# Side-chain replacements in a minibinder for a MarR-family regulator

The target is a MarR-family DNA-binding transcriptional regulator from Bacteroidales, or possibly one domain of it.

Target sequence: MESICRLKDLYKILYAYEKQFAEEAGITINEGALLCCLKDGKPKSANELCDFIGLSGSRVSRIIHTIEEKGYILREIGVFDKRQMIFTLTDAGKQKIREMREFNIDVNSLMDRLKSVAEE

Starting binder, 68 residues: SSKLASVLKELAKEFGGGNSRFGRIFFVIFFIFAQNSSKEDDEDEEEIAKFLVRVAKALKKLRRKERH

Here is the predicted structure of the unmutated complex.
Amino acid sequence: MESICRLKDLYKILYAYEKQFAEEAGITINEGALLCCLKDGKPKSANELCDFIGLSGSRVSRIIHTIEEKGYILREIGVFDKRQMIFTLTDAGKQKIREMREFNIDVNSLMDRLKSVAEE
Amino acid sequence: SSKLASVLKELAKEFGGGNSRFGRIFFVIFFIFAQNSSKEDDEDEEEIAKFLVRVAKALKKLRRKERH
Repeated sequence: MESICRLKDLYKILYAYEKQFAEEAGITINEGALLCCLKDGKPKSANELCDFIGLSGSRVSRIIHTIEEKGYILREIGVFDKRQMIFTLTDAGKQKIREMREFNIDVNSLMDRLKSVAEE
Repeated sequence: SSKLASVLKELAKEFGGGNSRFGRIFFVIFFIFAQNSSKEDDEDEEEIAKFLVRVAKALKKLRRKERH
């Protein structure tokens, strides 16, 4: 019962963190994670993005559509496989990544809760 | 990094992906550390991976209790 209460508190803190991030960044954590996948500057296919993020193909397609519509990524036809679409960051996408890292979001309370769960 | 991506893939698979209740926890944790890992070296990634494994172990125990 105590472990279930700690888990419930963790979900509450997680929900608060996700809401704060979305309000501050103007994108969801899912969208931010996909942008982070592209920050090494290497173009990536949708399959490579799915492999990195570990979300379903339909979920990743929605994320791609949203951040493409917001102007953060570009899609192009693959050089070596013309059936394959590849994605890269725009200048706006690179700037969004920098903005995400500058946000003063308090993660300490989430980390403390995670440590409590891991110790028990 | 490829090491953190590997750990994330394994954890996401184990908990049913980032849409699941427990998978979401790992997805958010990974995102927090992924934002910061570009400034850090392989030592920080290894420490994050060890931490994620400990959290996963604890959550497996809680998931079994929830099913009962």

The site is mostly helical. The binder's helix 2 lies against a largely nonpolar target surface that includes L10, Y11, L14, Y17, I29 and A33, while helix 3 meets the target's M111 to A118. All structures and outcomes here come from computation, and none has been measured.

Each mutant is made from the current lead, the best design so far, and compared with it. Replacements always refer to binder positions.

## I29H

I29H, in helix 2, sharply reduces predicted binding. The isoleucine rests against the target's L114, whereas the histidine mutant cannot be placed reliably on the target. A polar ring is probably a poor partner for this leucine. The starting design remains the current lead.

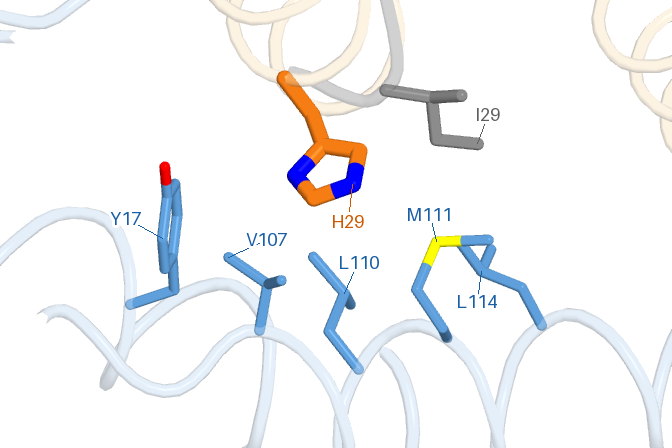
I29H is overlaid on the earlier pose near target L114, with the old side chain gray, the new one orange and target residues blue. In every panel, a dashed line is a polar contact in that particular model; the description keeps to bonds found in a majority of the models.

## F51L

With F51L in helix 3, predicted binding is greatly improved. Phenylalanine contacts the target's M111, L114 and K115; leucine keeps L114 and K115. The binder's neighboring L52 now reaches L114 too, and its R21 backbone gains a hydrogen bond to target Y11. A smaller, still hydrophobic side chain may let the helix settle more comfortably. This mutant becomes the current lead.

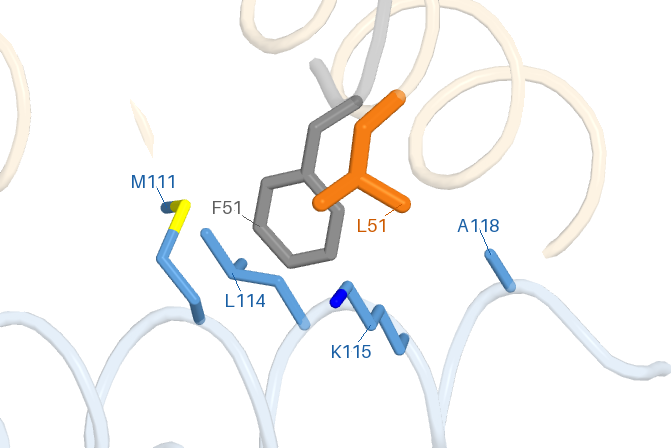
F51L, with the old binder overlaid on the new pose, appears beside target M111, L114, K115 and A118.

## V55H

Predicted binding is reduced by V55H, also in helix 3. Valine sits against the target's L114 and A118. Histidine instead contacts target S3, R6 and L7 and hydrogen-bonds to S3 and the A118 backbone. The binder shifts, and its I29 loses L114. The new polar bonds apparently do not repay the lost nonpolar fit, so valine stays.

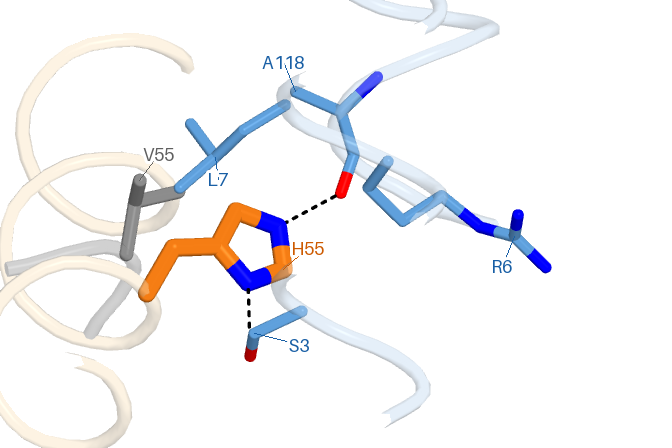
V55H is shown near target S3, R6, L7 and A118, with the old binder superimposed on the new pose.

## A5F and Q35N

Together, A5F in helix 1 and Q35N in helix 2 improve predicted binding. Position 5 has no consistent target contact before or after. At position 35, both amides touch the target's M100, but the shorter asparagine moves the hydrogen bond from the backbone of R101 to that of M100. That may be a better geometry, though neither replacement is tested alone. Both enter the current lead.

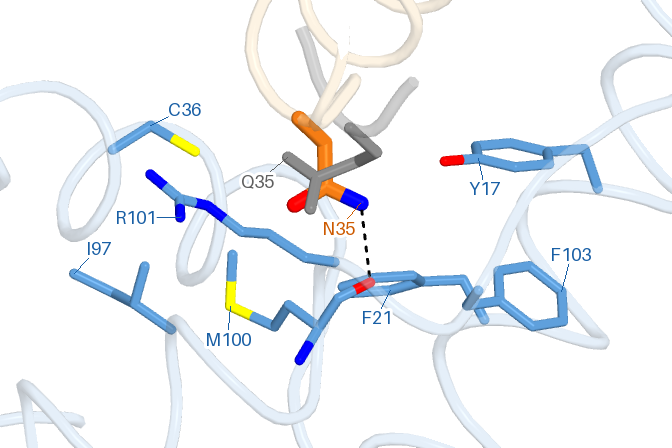
Q35N is drawn among target residues including M100, R101 and F103.

## K65E

K65E leaves predicted binding essentially unchanged. Neither lysine nor glutamate at this helix 3 position holds a lasting contact with the target, which probably explains why reversing the charge matters so little. The current lead keeps lysine.

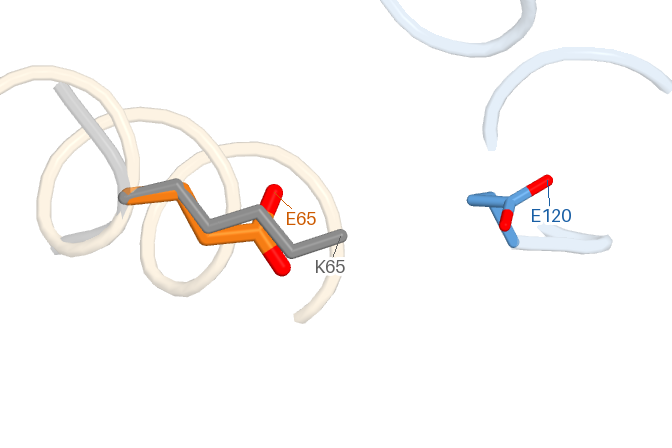
K65E is shown with target E120.

## R21E and L62V

Combining R21E, in the loop before helix 2, with L62V in helix 3 reduces predicted binding. Position 21 still touches the target's Y11 but loses its backbone hydrogen bond to it. Valine keeps leucine's contact with target I4 and adds L7. Elsewhere, the binder's I25 loses target L10, and its R24 comes near the like-charged target R59. The cost cannot be assigned to either replacement, and neither is kept.

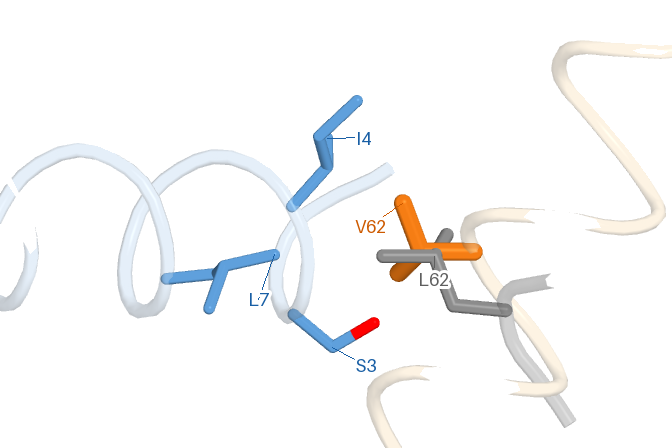
L62V appears beside target S3, I4 and L7.

## S38D

For the loop replacement S38D, predicted binding is about the same. Serine has no regular partner on the target, while aspartate forms a salt bridge with R101. Exposed charges already interact well with water, so pairing them may bring little net gain. Serine is retained.

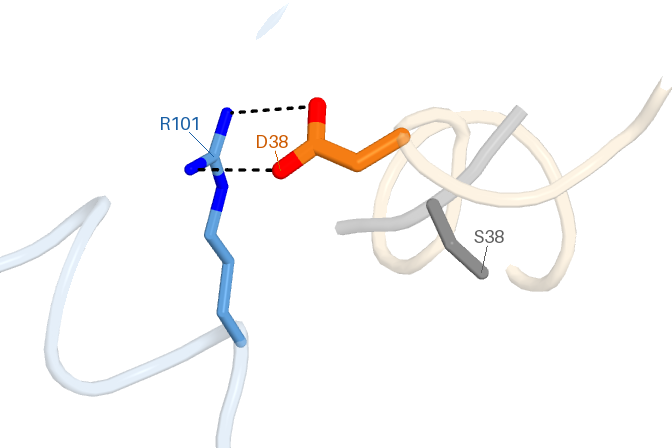
S38D is shown with target R101.

## A58L and K65E

The helix 3 pair A58L and K65E greatly reduces predicted binding. Alanine lies against the target's V117, but leucine meets S3 and R6 instead. Glutamate, unlike the lysine, hydrogen-bonds to target S3 and the M1 backbone. The binder also loses contacts from F22 to L7, I29 to L114 and I32 to I105. Since K65E alone is neutral, the extra bulk at 58 is the likelier cause. Both are discarded.

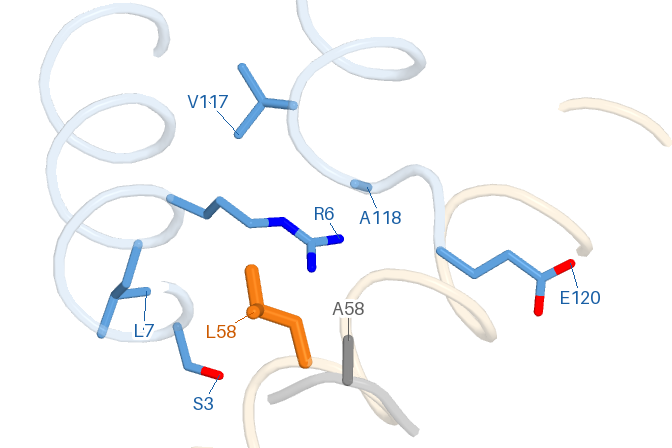
A58L is drawn with target residues including S3, R6 and V117.

## I25L

I25L, in helix 2, reduces predicted binding. Both isomers contact the target's L10, Y11 and L14, so the local partners do not explain the result. Further away, the binder's I29 loses L114 and its A58 loses V117. Moving the side chain's branch point may subtly change how the binder sits. Isoleucine stays.

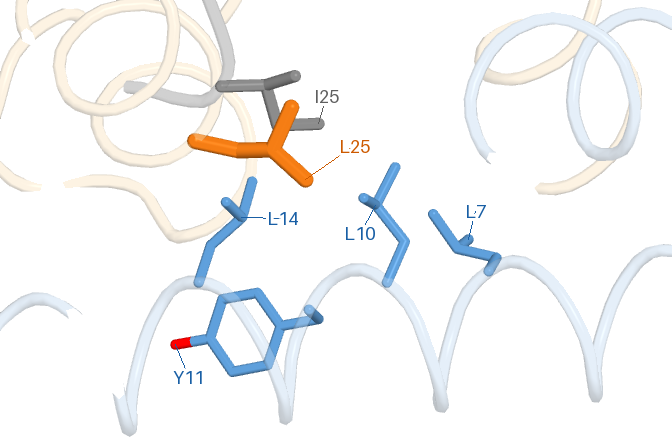
I25L is shown against target L7, L10, Y11 and L14.

## R21E and K50E

Predicted binding falls when R21E is paired with K50E. Position 50, in helix 3, stays clear of the target with either residue. Glutamate at 21 again touches target Y11 without the backbone hydrogen bond, and the binder's I25 again loses L10. The repeated pattern points toward R21E, although it is never tested alone. The current lead stands.

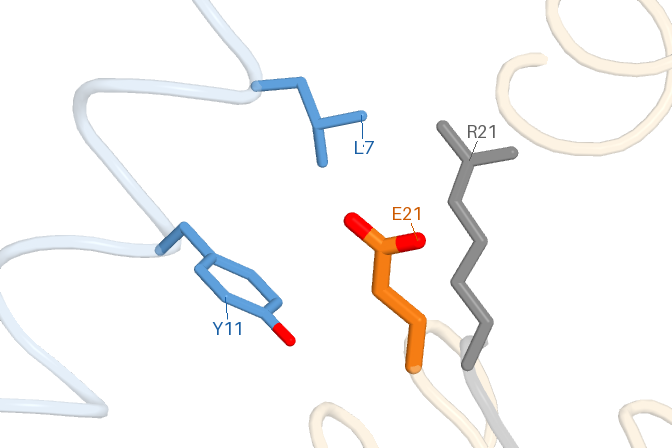
R21E appears near target L7 and Y11.

## S37G

The loop replacement S37G makes no clear difference to predicted binding. Serine only grazes the target's R101, and glycine only grazes K39. There seems to be little here to lose by removing the side chain, and the replacement is not adopted.

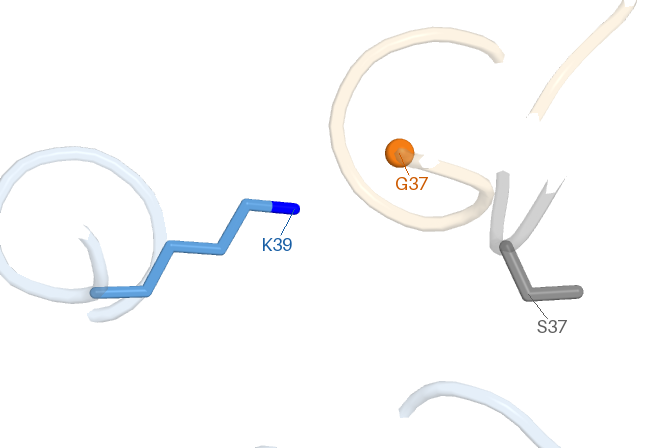
S37G is shown near target K39, with the old binder overlaid on the new pose.

## K9R and I32Q

K9R in helix 1 plus I32Q in helix 2 leaves predicted binding much reduced. Lysine brushes the target's D51 and F52, a contact arginine does not keep. Isoleucine lies against target Y17 and I105; glutamine hydrogen-bonds to Y17 and the M100 backbone and trades I105 for V107. The binder shifts, breaking the salt bridge from its R24 to target E18. Placing an amide in a hydrophobic spot is a plausible but unisolated cause. Neither replacement is kept.

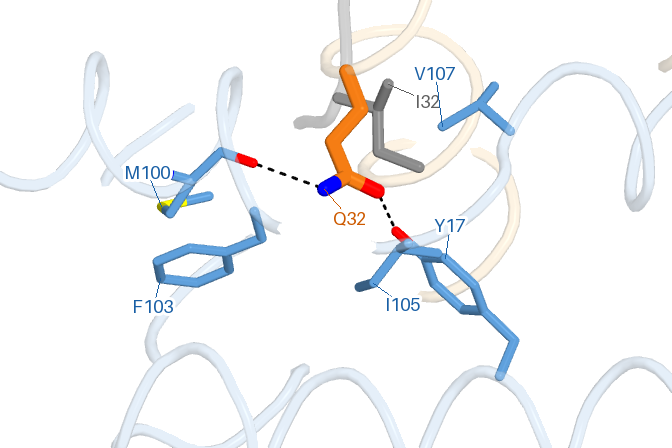
I32Q is drawn near target Y17, M100, I105 and V107, with the old binder superimposed on the new pose.

## F31Y and L52E

A large drop in predicted binding follows F31Y in helix 2 with L52E in helix 3. The phenylalanine is nestled among the target's Y17, F21, I29, G32, A33 and M100, and the leucine touches L114. The mutant yields no dependable model of the complex. Each replacement puts a polar group against nonpolar surface, so either could be responsible. Both are dropped.

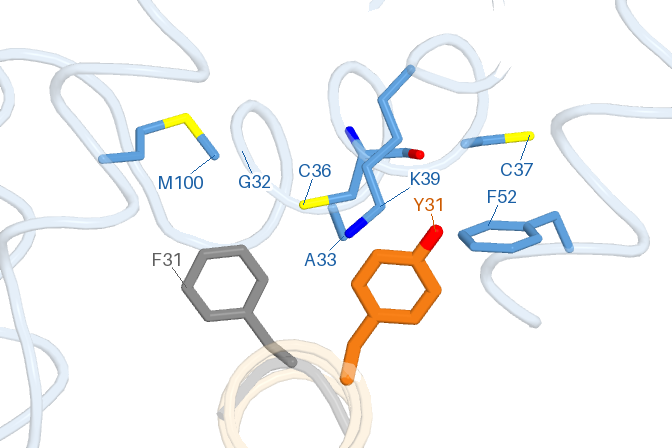
F31Y is overlaid on the earlier pose near target G32, A33, C36 and M100.

## F31I and S37Y

F31I with the loop replacement S37Y also reduces predicted binding greatly. Isoleucine keeps the target's I29 and A33 but no longer reaches Y17, F21, G32 or M100. Tyrosine exchanges serine's faint contact with target R101 for one with V107. An underfilled pocket at 31 is the likely problem, though the tyrosine may contribute. The current lead is unchanged.

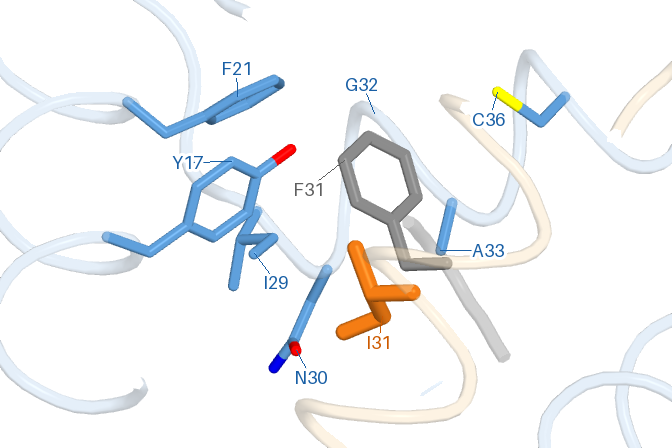
F31I sits among target residues including Y17, F21, I29 and A33.

## I25A

Trimming helix 2 with I25A reduces predicted binding. Alanine keeps the target's Y11 but loses L10 and L14. As with I25L, the binder's I29 and A58 lose their contacts with L114 and V117. The two mutants suggest that this position depends on both the size and the shape of isoleucine, which is retained.

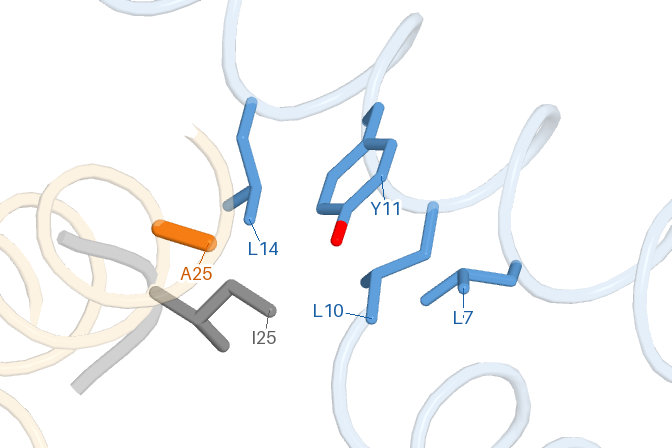
I25A is shown with target L7, L10, Y11 and L14.

## R21I and N35M

Under R21I and N35M, predicted binding is strongly reduced. Position 21 loses its backbone hydrogen bond and is left skimming target Y11. Methionine touches the target's M100 and R101 but cannot make asparagine's hydrogen bond to the M100 backbone. The bond from the binder's A34 backbone to target K39 also disappears. Polar anchors may matter at both ends of helix 2, but the replacements' effects cannot be separated. Neither is carried forward.

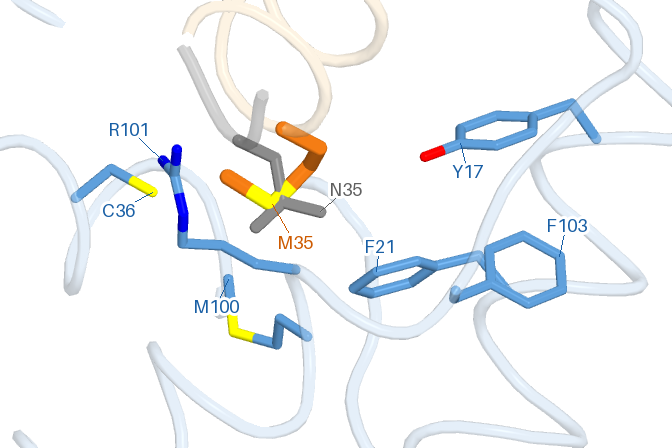
N35M appears among target residues including M100, R101 and F103.

## R24P and R54E

R24P in helix 2 and R54E in helix 3 together cut predicted binding severely. R24 forms a salt bridge with the target's E18, hydrogen-bonds to N30 and touches I29, while R54 lies against A118. No trustworthy bound arrangement emerges for the mutant. Proline cannot supply arginine's polar bonds and may distort the helix, though R54E could share the blame. Both arginines stay.

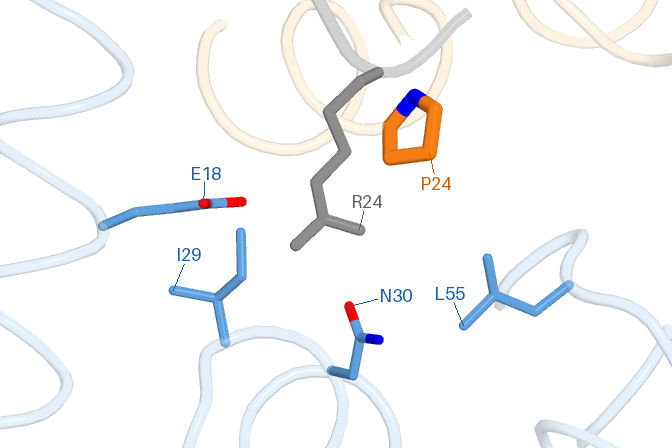
R24P is overlaid on the earlier pose near target E18, I29, N30 and L55.

## The best design

The best design carries A5F, Q35N and F51L. Its predicted binding is greatly improved over the start, and its interface is modelled with confidence.

Final sequence: SSKLFSVLKELAKEFGGGNSRFGRIFFVIFFIFANNSSKEDDEDEEEIAKLLVRVAKALKKLRRKERH

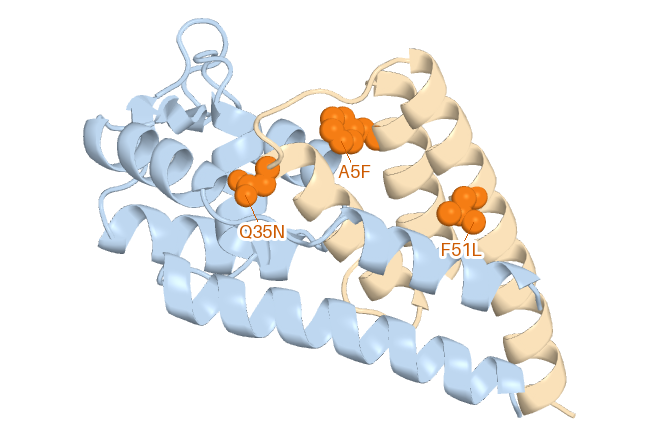
The final complex is shown with the target pale blue, the binder pale orange and the replaced side chains as orange spheres.

## What this target wants from a binder

The predictions favor a closely fitted hydrophobic face on helix 2. Binder I25 suits the target's L10, Y11 and L14 better than leucine or alanine does, and binder I29 provides a nonpolar partner for L114. Mutants that alter F31 or I32 fare badly, though always alongside another replacement. F27 and V28 complete this face but are untested.

On helix 3, the models favor modest aliphatic side chains facing the target's L114 to A118: leucine over phenylalanine at 51, valine over histidine at 55, and probably leucine at 52 and a small alanine at 58.

The favored polar contacts flank the hydrophobic face. They run from the binder's R21 backbone to target Y11, from R24 to E18 and N30, and from N35 to the M100 backbone, although evidence for each comes from combined changes. The single replacements tried at 37, 38 and 65 offer no predicted gain.

The predictions argue against polar groups in the hydrophobic face, extra bulk on helix 3 and proline at 24. A new hydrogen bond or salt bridge is not, by itself, a reason to expect tighter binding.